Interviewer: The starting design is a 72-residue minibinder against 2-amino-1-hydroxyethylphosphonate dioxygenase (glycine-forming) from Pseudomonadota.

Target: MGLRLADIEKLFRDHGHIAYSGEGVSQLEHALQSAMQGEQEGAEEPLIVAALLHDLGHLLNLQGETPTARGIDDQHQYFAIPFIRPLFGPEVIEPIRLHVDAKRALCSLEPDYYEALSEDSKRSLTLQGGIYTQAETDAFLEKPFAEEAIRLRRWDDGAKVAGLATPPLAHYLAMVERCKL

Starting design: EEATLLEMIFRLREQLREGKEKGDFSPFFESFRPLFKAFIELAKDDGLREDFIEWFKIMVKYVIKVIKEAQQ

Structure prediction before any mutation:
Amino acid sequence: MGLRLADIEKLFRDHGHIAYSGEGVSQLEHALQSAMQGEQEGAEEPLIVAALLHDLGHLLNLQGETPTARGIDDQHQYFAIPFIRPLFGPEVIEPIRLHVDAKRALCSLEPDYYEALSEDSKRSLTLQGGIYTQAETDAFLEKPFAEEAIRLRRWDDGAKVAGLATPPLAHYLAMVERCKL
Amino acid sequence: EEATLLEMIFRLREQLREGKEKGDFSPFFESFRPLFKAFIELAKDDGLREDFIEWFKIMVKYVIKVIKEAQQ
Repeated sequence: MGLRLADIEKLFRDHGHIAYSGEGVSQLEHALQSAMQGEQEGAEEPLIVAALLHDLGHLLNLQGETPTARGIDDQHQYFAIPFIRPLFGPEVIEPIRLHVDAKRALCSLEPDYYEALSEDSKRSLTLQGGIYTQAETDAFLEKPFAEEAIRLRRWDDGAKVAGLATPPLAHYLAMVERCKL
Repeated sequence: EEATLLEMIFRLREQLREGKEKGDFSPFFESFRPLFKAFIELAKDDGLREDFIEWFKIMVKYVIKVIKEAQQ
């Protein structure tokens, strides 16, 4: 059996205070800002939930805070997946699994995207295998939910604003509950 | 009856940290065995099997890294 909704809430309330990659926000703040951008764009609730949960692997992994600064790729996009796949359909799961691939593809697709990445995102990009080749980008774009992963990745990129007001966690946990299978 | 997966994961996390400090990872491996057995049951679903294989690869790489660091 996968995680329960109470487990997800406990992760955020008890462990969400850890730093998000030295960007001046916590993991919880980053998750809330990602979900808020999805909501502001009018995305469907499954994709907003994917945005909330996309970094859950960082809270679950055994490596502690700031693995990127310590030269570690913790592969967070995969680490949480076996624990949440029993709860959600592919509309939630696949954008999460693919959001790092989306970063690698965007660097190939858009000349200025790489330059605009934060220093931490550039460091993690290197640890994650670098910019996709054209062939890798084409293969990524053929995957189901590739567009949704790209949308989520842009929200991830923008979710680094210290002190930004967001809806509370409970607002998005209600969406999580509605999206459970 | 199900043990909370979250409690098991955080127990492993703490035991790995303690193993690094003490140079003794036996408690970590004793706790890991029942979690791994639980994952084998969950991996009977073909979709979940690939997820757990990927999770396990990540775990092994990190555990090896921590053990090597403890030997420095």

How does it sit?

Designer: All structures and binding outcomes here are computed, not measured. The binder leans mainly on its first and third helices. Its Leu5, Ile9, Phe52, Trp55, Ile58 and Met59 cover a hydrophobic patch around target Phe79, Pro82 and Phe83, and its Asp51 forms a salt bridge with target Arg85. This is our initial reference.

Interviewer: Is L6K/L42F/L48H a predicted upgrade or downgrade?

Designer: A downgrade, with no reliable placement on the target. In the reference, binder Leu6 meets target Asp7, Lys10 and Leu11, Leu42 grazes target Met1, and Leu48 meets target Arg85 and Pro86. Making Leu6 and Leu48 polar may weaken that packing, but the edits' effects cannot be separated.

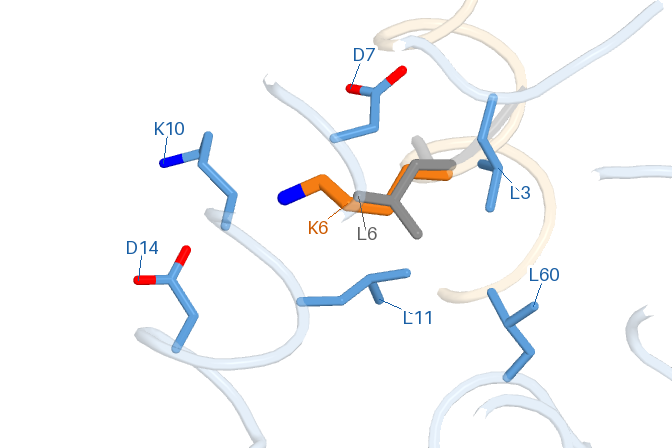
L6K near target Asp7, Lys10 and Leu11, with the old side chain gray, the new one orange and target residues blue. Throughout, dashed lines are the polar contacts of just the one model drawn; the text goes by what most predictions agree on, which may be fewer bonds.

Interviewer: Does M59N lose predicted affinity?

Designer: Yes, a great deal, and the pose becomes uncertain. Binder Met59 lies against target Leu62 and Phe79. Short, polar asparagine is probably a poor substitute on that greasy surface.

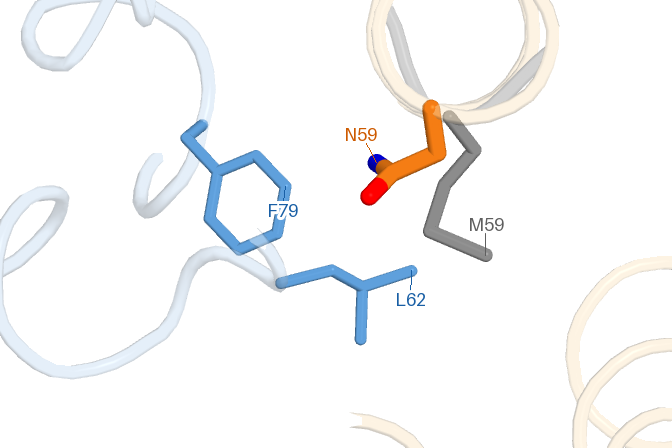
M59N with target Leu62 and Phe79.

Interviewer: Could D51G give a tighter hold?

Designer: No, the predicted hold is far looser, without a dependable pose. Binder Asp51 touches target Ile81 and Pro82 while pairing with target Arg85. Glycine removes the side chain and its charge, and may also destabilize the helix.

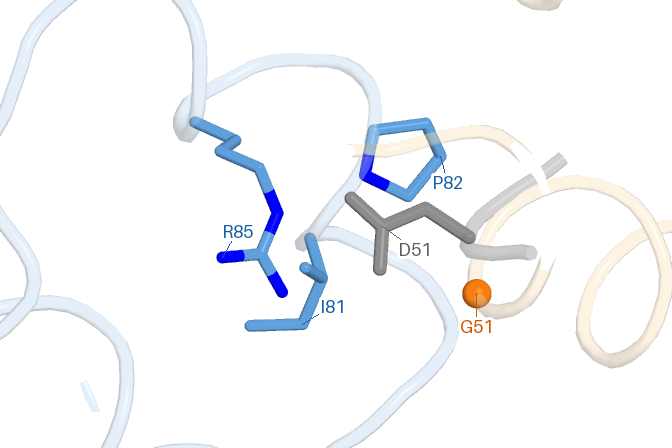
D51G laid onto the earlier design's pose, with target Ile81, Pro82 and Arg85.

Interviewer: In which direction does R13M push predicted binding?

Designer: Sharply upward. Binder Arg13 hydrogen-bonds to the backbone of target Leu59 and touches target Leu62. Methionine gives up the bond and rests against target Asn61 and Leu62, so an uncharged side chain may suit this spot better. Binder Phe10 also reaches target Leu60 and binder Glu69 pairs with target Arg70, though other contacts with target Leu62 disappear. This becomes the reference.

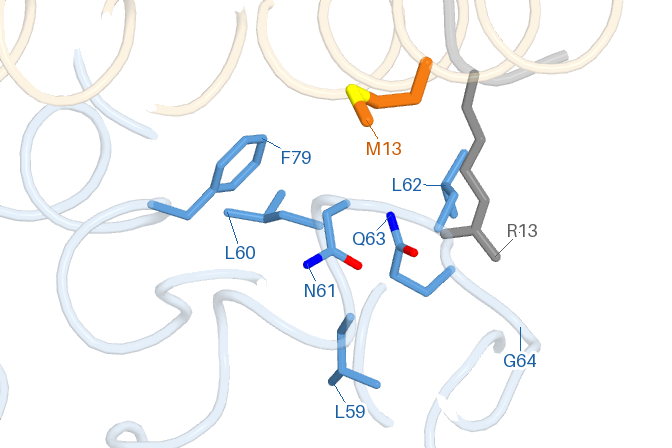
R13M beside the target stretch from Leu59 to Gly64.

Interviewer: Is I58L an upgrade or a downgrade?

Designer: A large predicted downgrade. Binder Ile58 touches target Gln75, Tyr78 and Phe79. Leucine misses Phe79, and the salt bridge from binder Glu69 goes too. Both side chains are hydrophobic, so the position of the branch seems to matter.

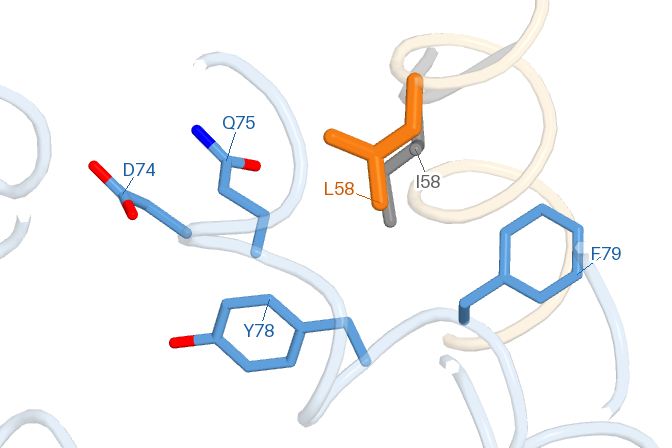
I58L with target Gln75, Tyr78 and Phe79.

Interviewer: Does F52W lose affinity?

Designer: Yes, the model says it does. Tryptophan keeps phenylalanine's contacts with target Pro82 and Phe83 but loses target Met1. Binder Leu5 also comes away from target Gly2, Leu3 and Phe83, perhaps displaced by the larger ring.

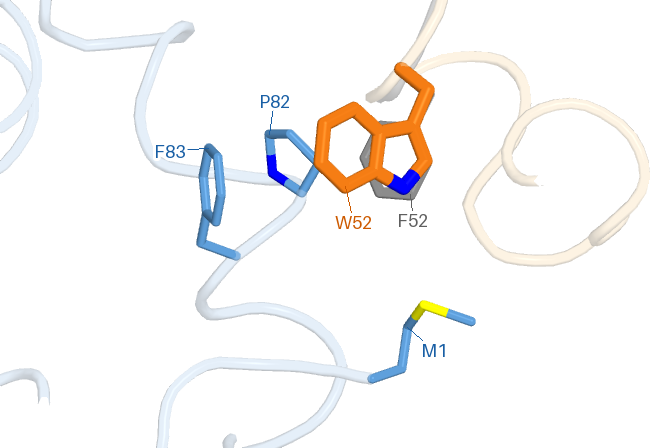
F52W with target Met1, Pro82 and Phe83.

Interviewer: Could I9L/F52Y/E69K tighten the hold?

Designer: No, the computed hold is much looser. Binder Leu9 adds target Phe79 to its neighbors Leu60 and Phe83, but Tyr52 only brushes target Pro82, leaving target Met1 and Phe83. Lys69 cannot pair with target Arg70 as glutamate does. Either loss could contribute.

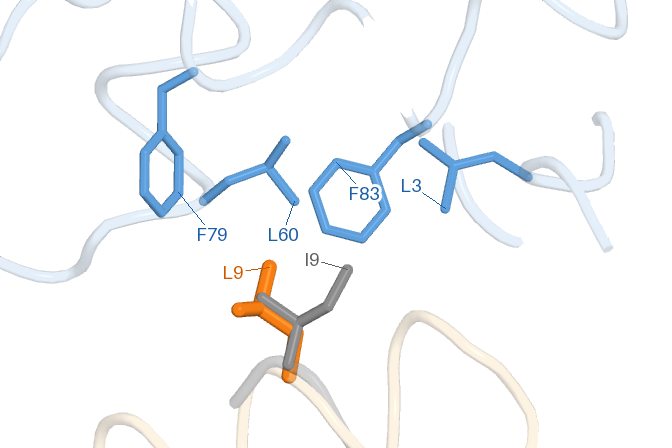
I9L with target Leu3, Leu60, Phe79 and Phe83.

Interviewer: Which way does K22S/E41R/F52W push binding?

Designer: Upward in the prediction. Binder positions 22 and 41 make no lasting target contact before or after, and Trp52 again trades away target Met1 while keeping target Pro82 and Phe83. Binder Thr4 now meets target Arg4, and Glu54 hydrogen-bonds to target Gln75, while binder Ile9 leaves target Leu60. Since F52W alone fares worse, the other edits apparently matter, though the contacts don't show how. The whole set carries into the new reference.

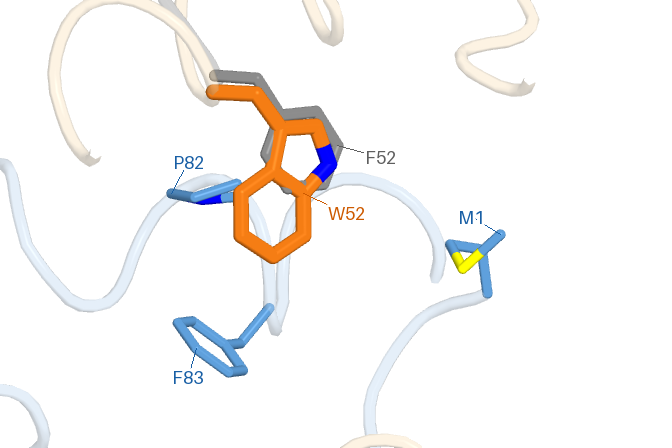
F52W with target Met1, Pro82 and Phe83.

Interviewer: Upgrade or downgrade for L5V/R17E/M59N?

Designer: A steep predicted downgrade. Binder Val5 loses target Gly2, and Glu17 loses arginine's faint touch on target Gln63. Asn59 keeps target Phe79 and gains a hydrogen bond to the backbone of target Leu62, but binder Glu54 lets go of target Gln75 and Tyr78. New hydrogen bonds evidently need not mean a better design.

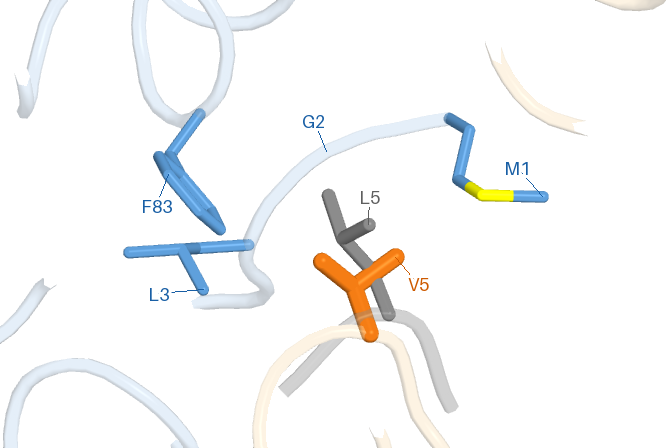
L5V with target Met1, Gly2, Leu3 and Phe83.

Interviewer: Does I9E/L48M/Y62E lose affinity?

Designer: Yes, the predicted loss is heavy, and no trustworthy pose emerges. In the reference, binder Ile9 touches target Phe83, Leu48 meets target Pro82, Arg85 and Pro86, and Tyr62 lies against target Arg70 and hydrogen-bonds to the backbone of target Gly64. Putting a charge beside Phe83 or removing the tyrosine ring could each be costly.

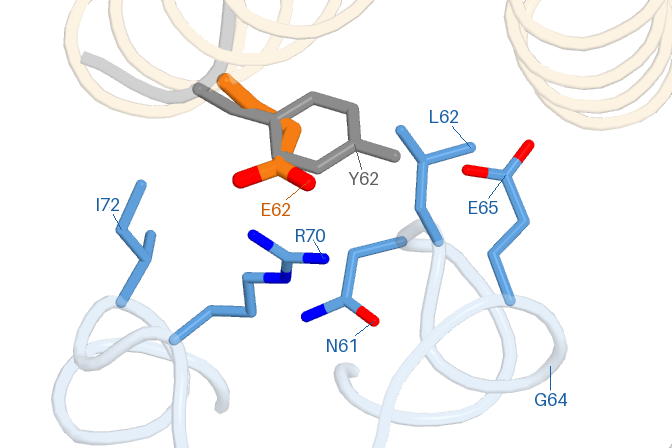
Y62E with target Gly64, Glu65, Arg70 and their neighbors.

Interviewer: Could M59N alone tighten this reference's hold?

Designer: No, the modelled hold is far looser, and the placement is again uncertain. Binder Met59 now touches only target Phe79, yet still seems to be needed, perhaps as hydrophobic cover for that ring.

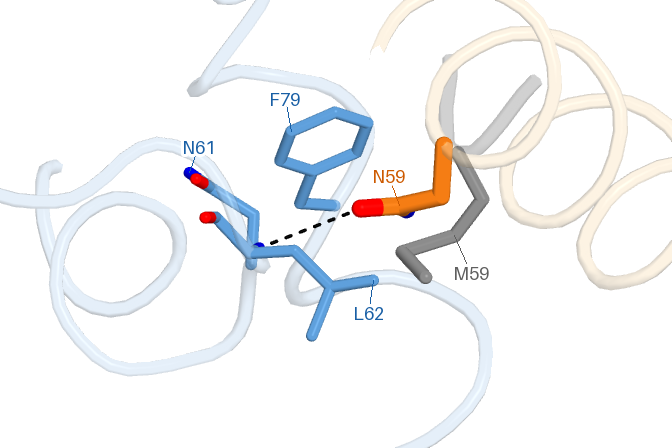
M59N with target Asn61, Leu62 and Phe79.

Interviewer: Where does I58L push binding on this reference?

Designer: Downward, as computed. Leucine retains target Gln75 but misses target Tyr78 and Phe79. The hydrogen bonds from binder Glu54 and Lys61 to target Gln75 also vanish, suggesting that isoleucine helps seat this part of the helix.

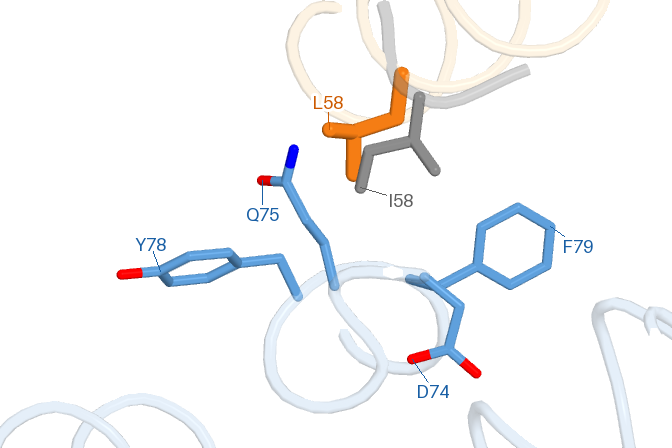
I58L with target Gln75, Tyr78 and Phe79.

Interviewer: Is F10S/M13N/K20N an upgrade or a downgrade?

Designer: Neither; the prediction is a sideways move. Binder Ser10 loses phenylalanine's contacts with target Leu11 and His15, and Asn20 loses lysine's salt bridge with target Glu65. Asn13 exchanges methionine's contact with target Gln63 for a hydrogen bond to the backbone of target Leu60. The lost contacts may be dispensable, or that bond may offset them. The reference stays.

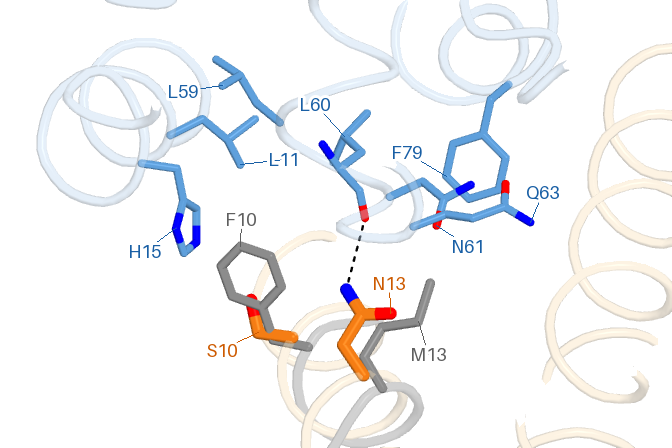
M13N and F10S with target Leu11, His15, Leu60, Gln63 and nearby residues.

Interviewer: Does E50D lose affinity?

Designer: No, predicted affinity is about preserved, and the reference stands. Neither acid at binder position 50 engages the target steadily, which may explain the tolerance. Binder Thr4 leaves target Arg4 and Glu54 loses its bond to target Gln75, with little apparent cost.

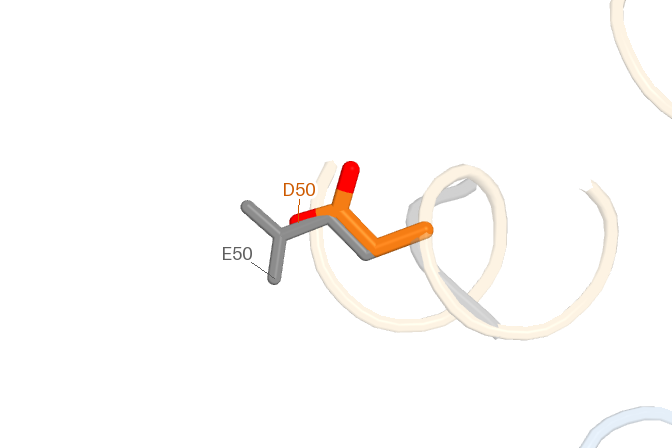
E50D, with no target residue close enough to be drawn.

Interviewer: Could L5M/L48Y/I58L give a tighter hold?

Designer: No, a much looser one is predicted. Binder Met5 loses target Gly2, Tyr48 loses target Pro82, and Leu58 again loses target Phe79. The hydrogen bonds to target Gln75 go as well. I58L is unfavorable alone, but the other edits' shares are unknown.

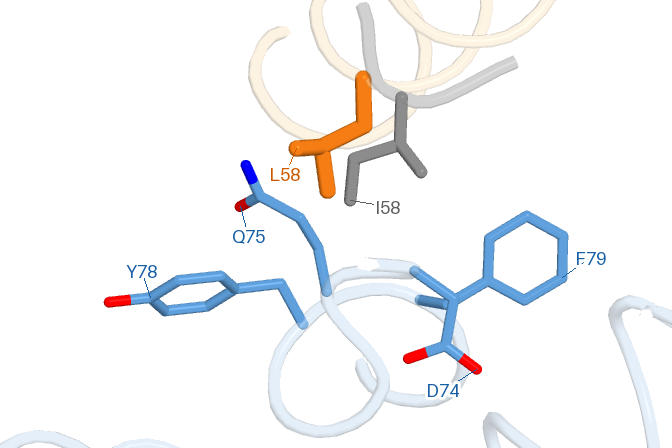
I58L with target Gln75, Tyr78 and Phe79.

Interviewer: In which direction does L5V alone push binding?

Designer: Downward, by the model's account. Valine keeps target Met1 and Phe83 but not target Gly2. Binder Thr4 leaves target Arg4, and the hydrogen bonds to target Gln75 disappear. Leucine's shape probably fits this corner better.

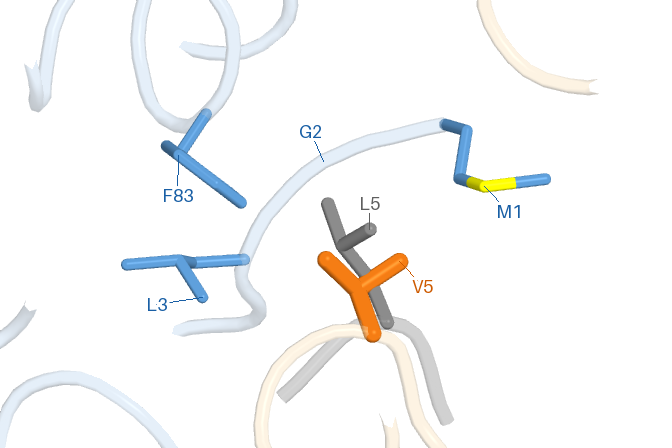
L5V with target Met1, Gly2, Leu3 and Phe83.

Interviewer: Which design comes out best overall?

Designer: The one carrying R13M/K22S/E41R/F52W. Its predicted binding is far better than the start's, and its modelled interface is confident.

Final design: EEATLLEMIFRLMEQLREGKESGDFSPFFESFRPLFKAFIRLAKDDGLREDWIEWFKIMVKYVIKVIKEAQQ

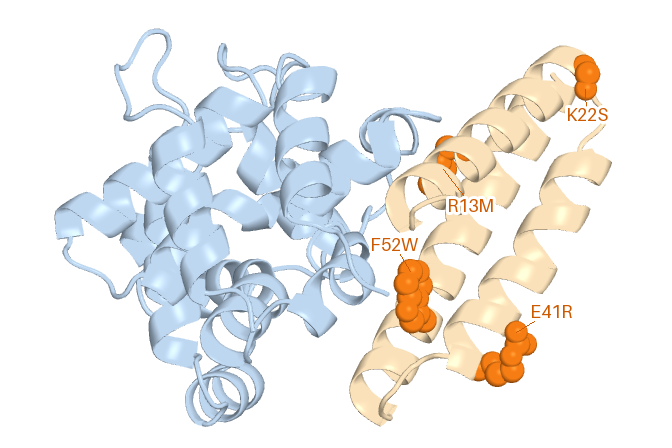
The whole final complex, with the target pale blue, the binder pale orange and side chains that differ from the start as orange spheres.

Interviewer: What does this target want from a binder?

Designer: The predictions favor closely fitted hydrophobic cover over target Phe79, Pro82 and Phe83. On the binder, that means leucine at 5, isoleucine at 58, methionine at 59 and an aromatic ring at 52, where tryptophan comes out ahead only alongside K22S/E41R. They also favor Asp51 opposite target Arg85, and methionine over arginine at 13, where asparagine is tolerated in combination.

Binder Trp55 sits centrally on the patch but is never varied, and the case for keeping Leu6, Ile9, Leu48 and Tyr62 rests on combined edits. Binder positions 10, 20 and 50 look more forgiving. The predictions argue against asparagine at 59, glycine at 51, and even seemingly mild swaps to leucine at 58 or valine at 5.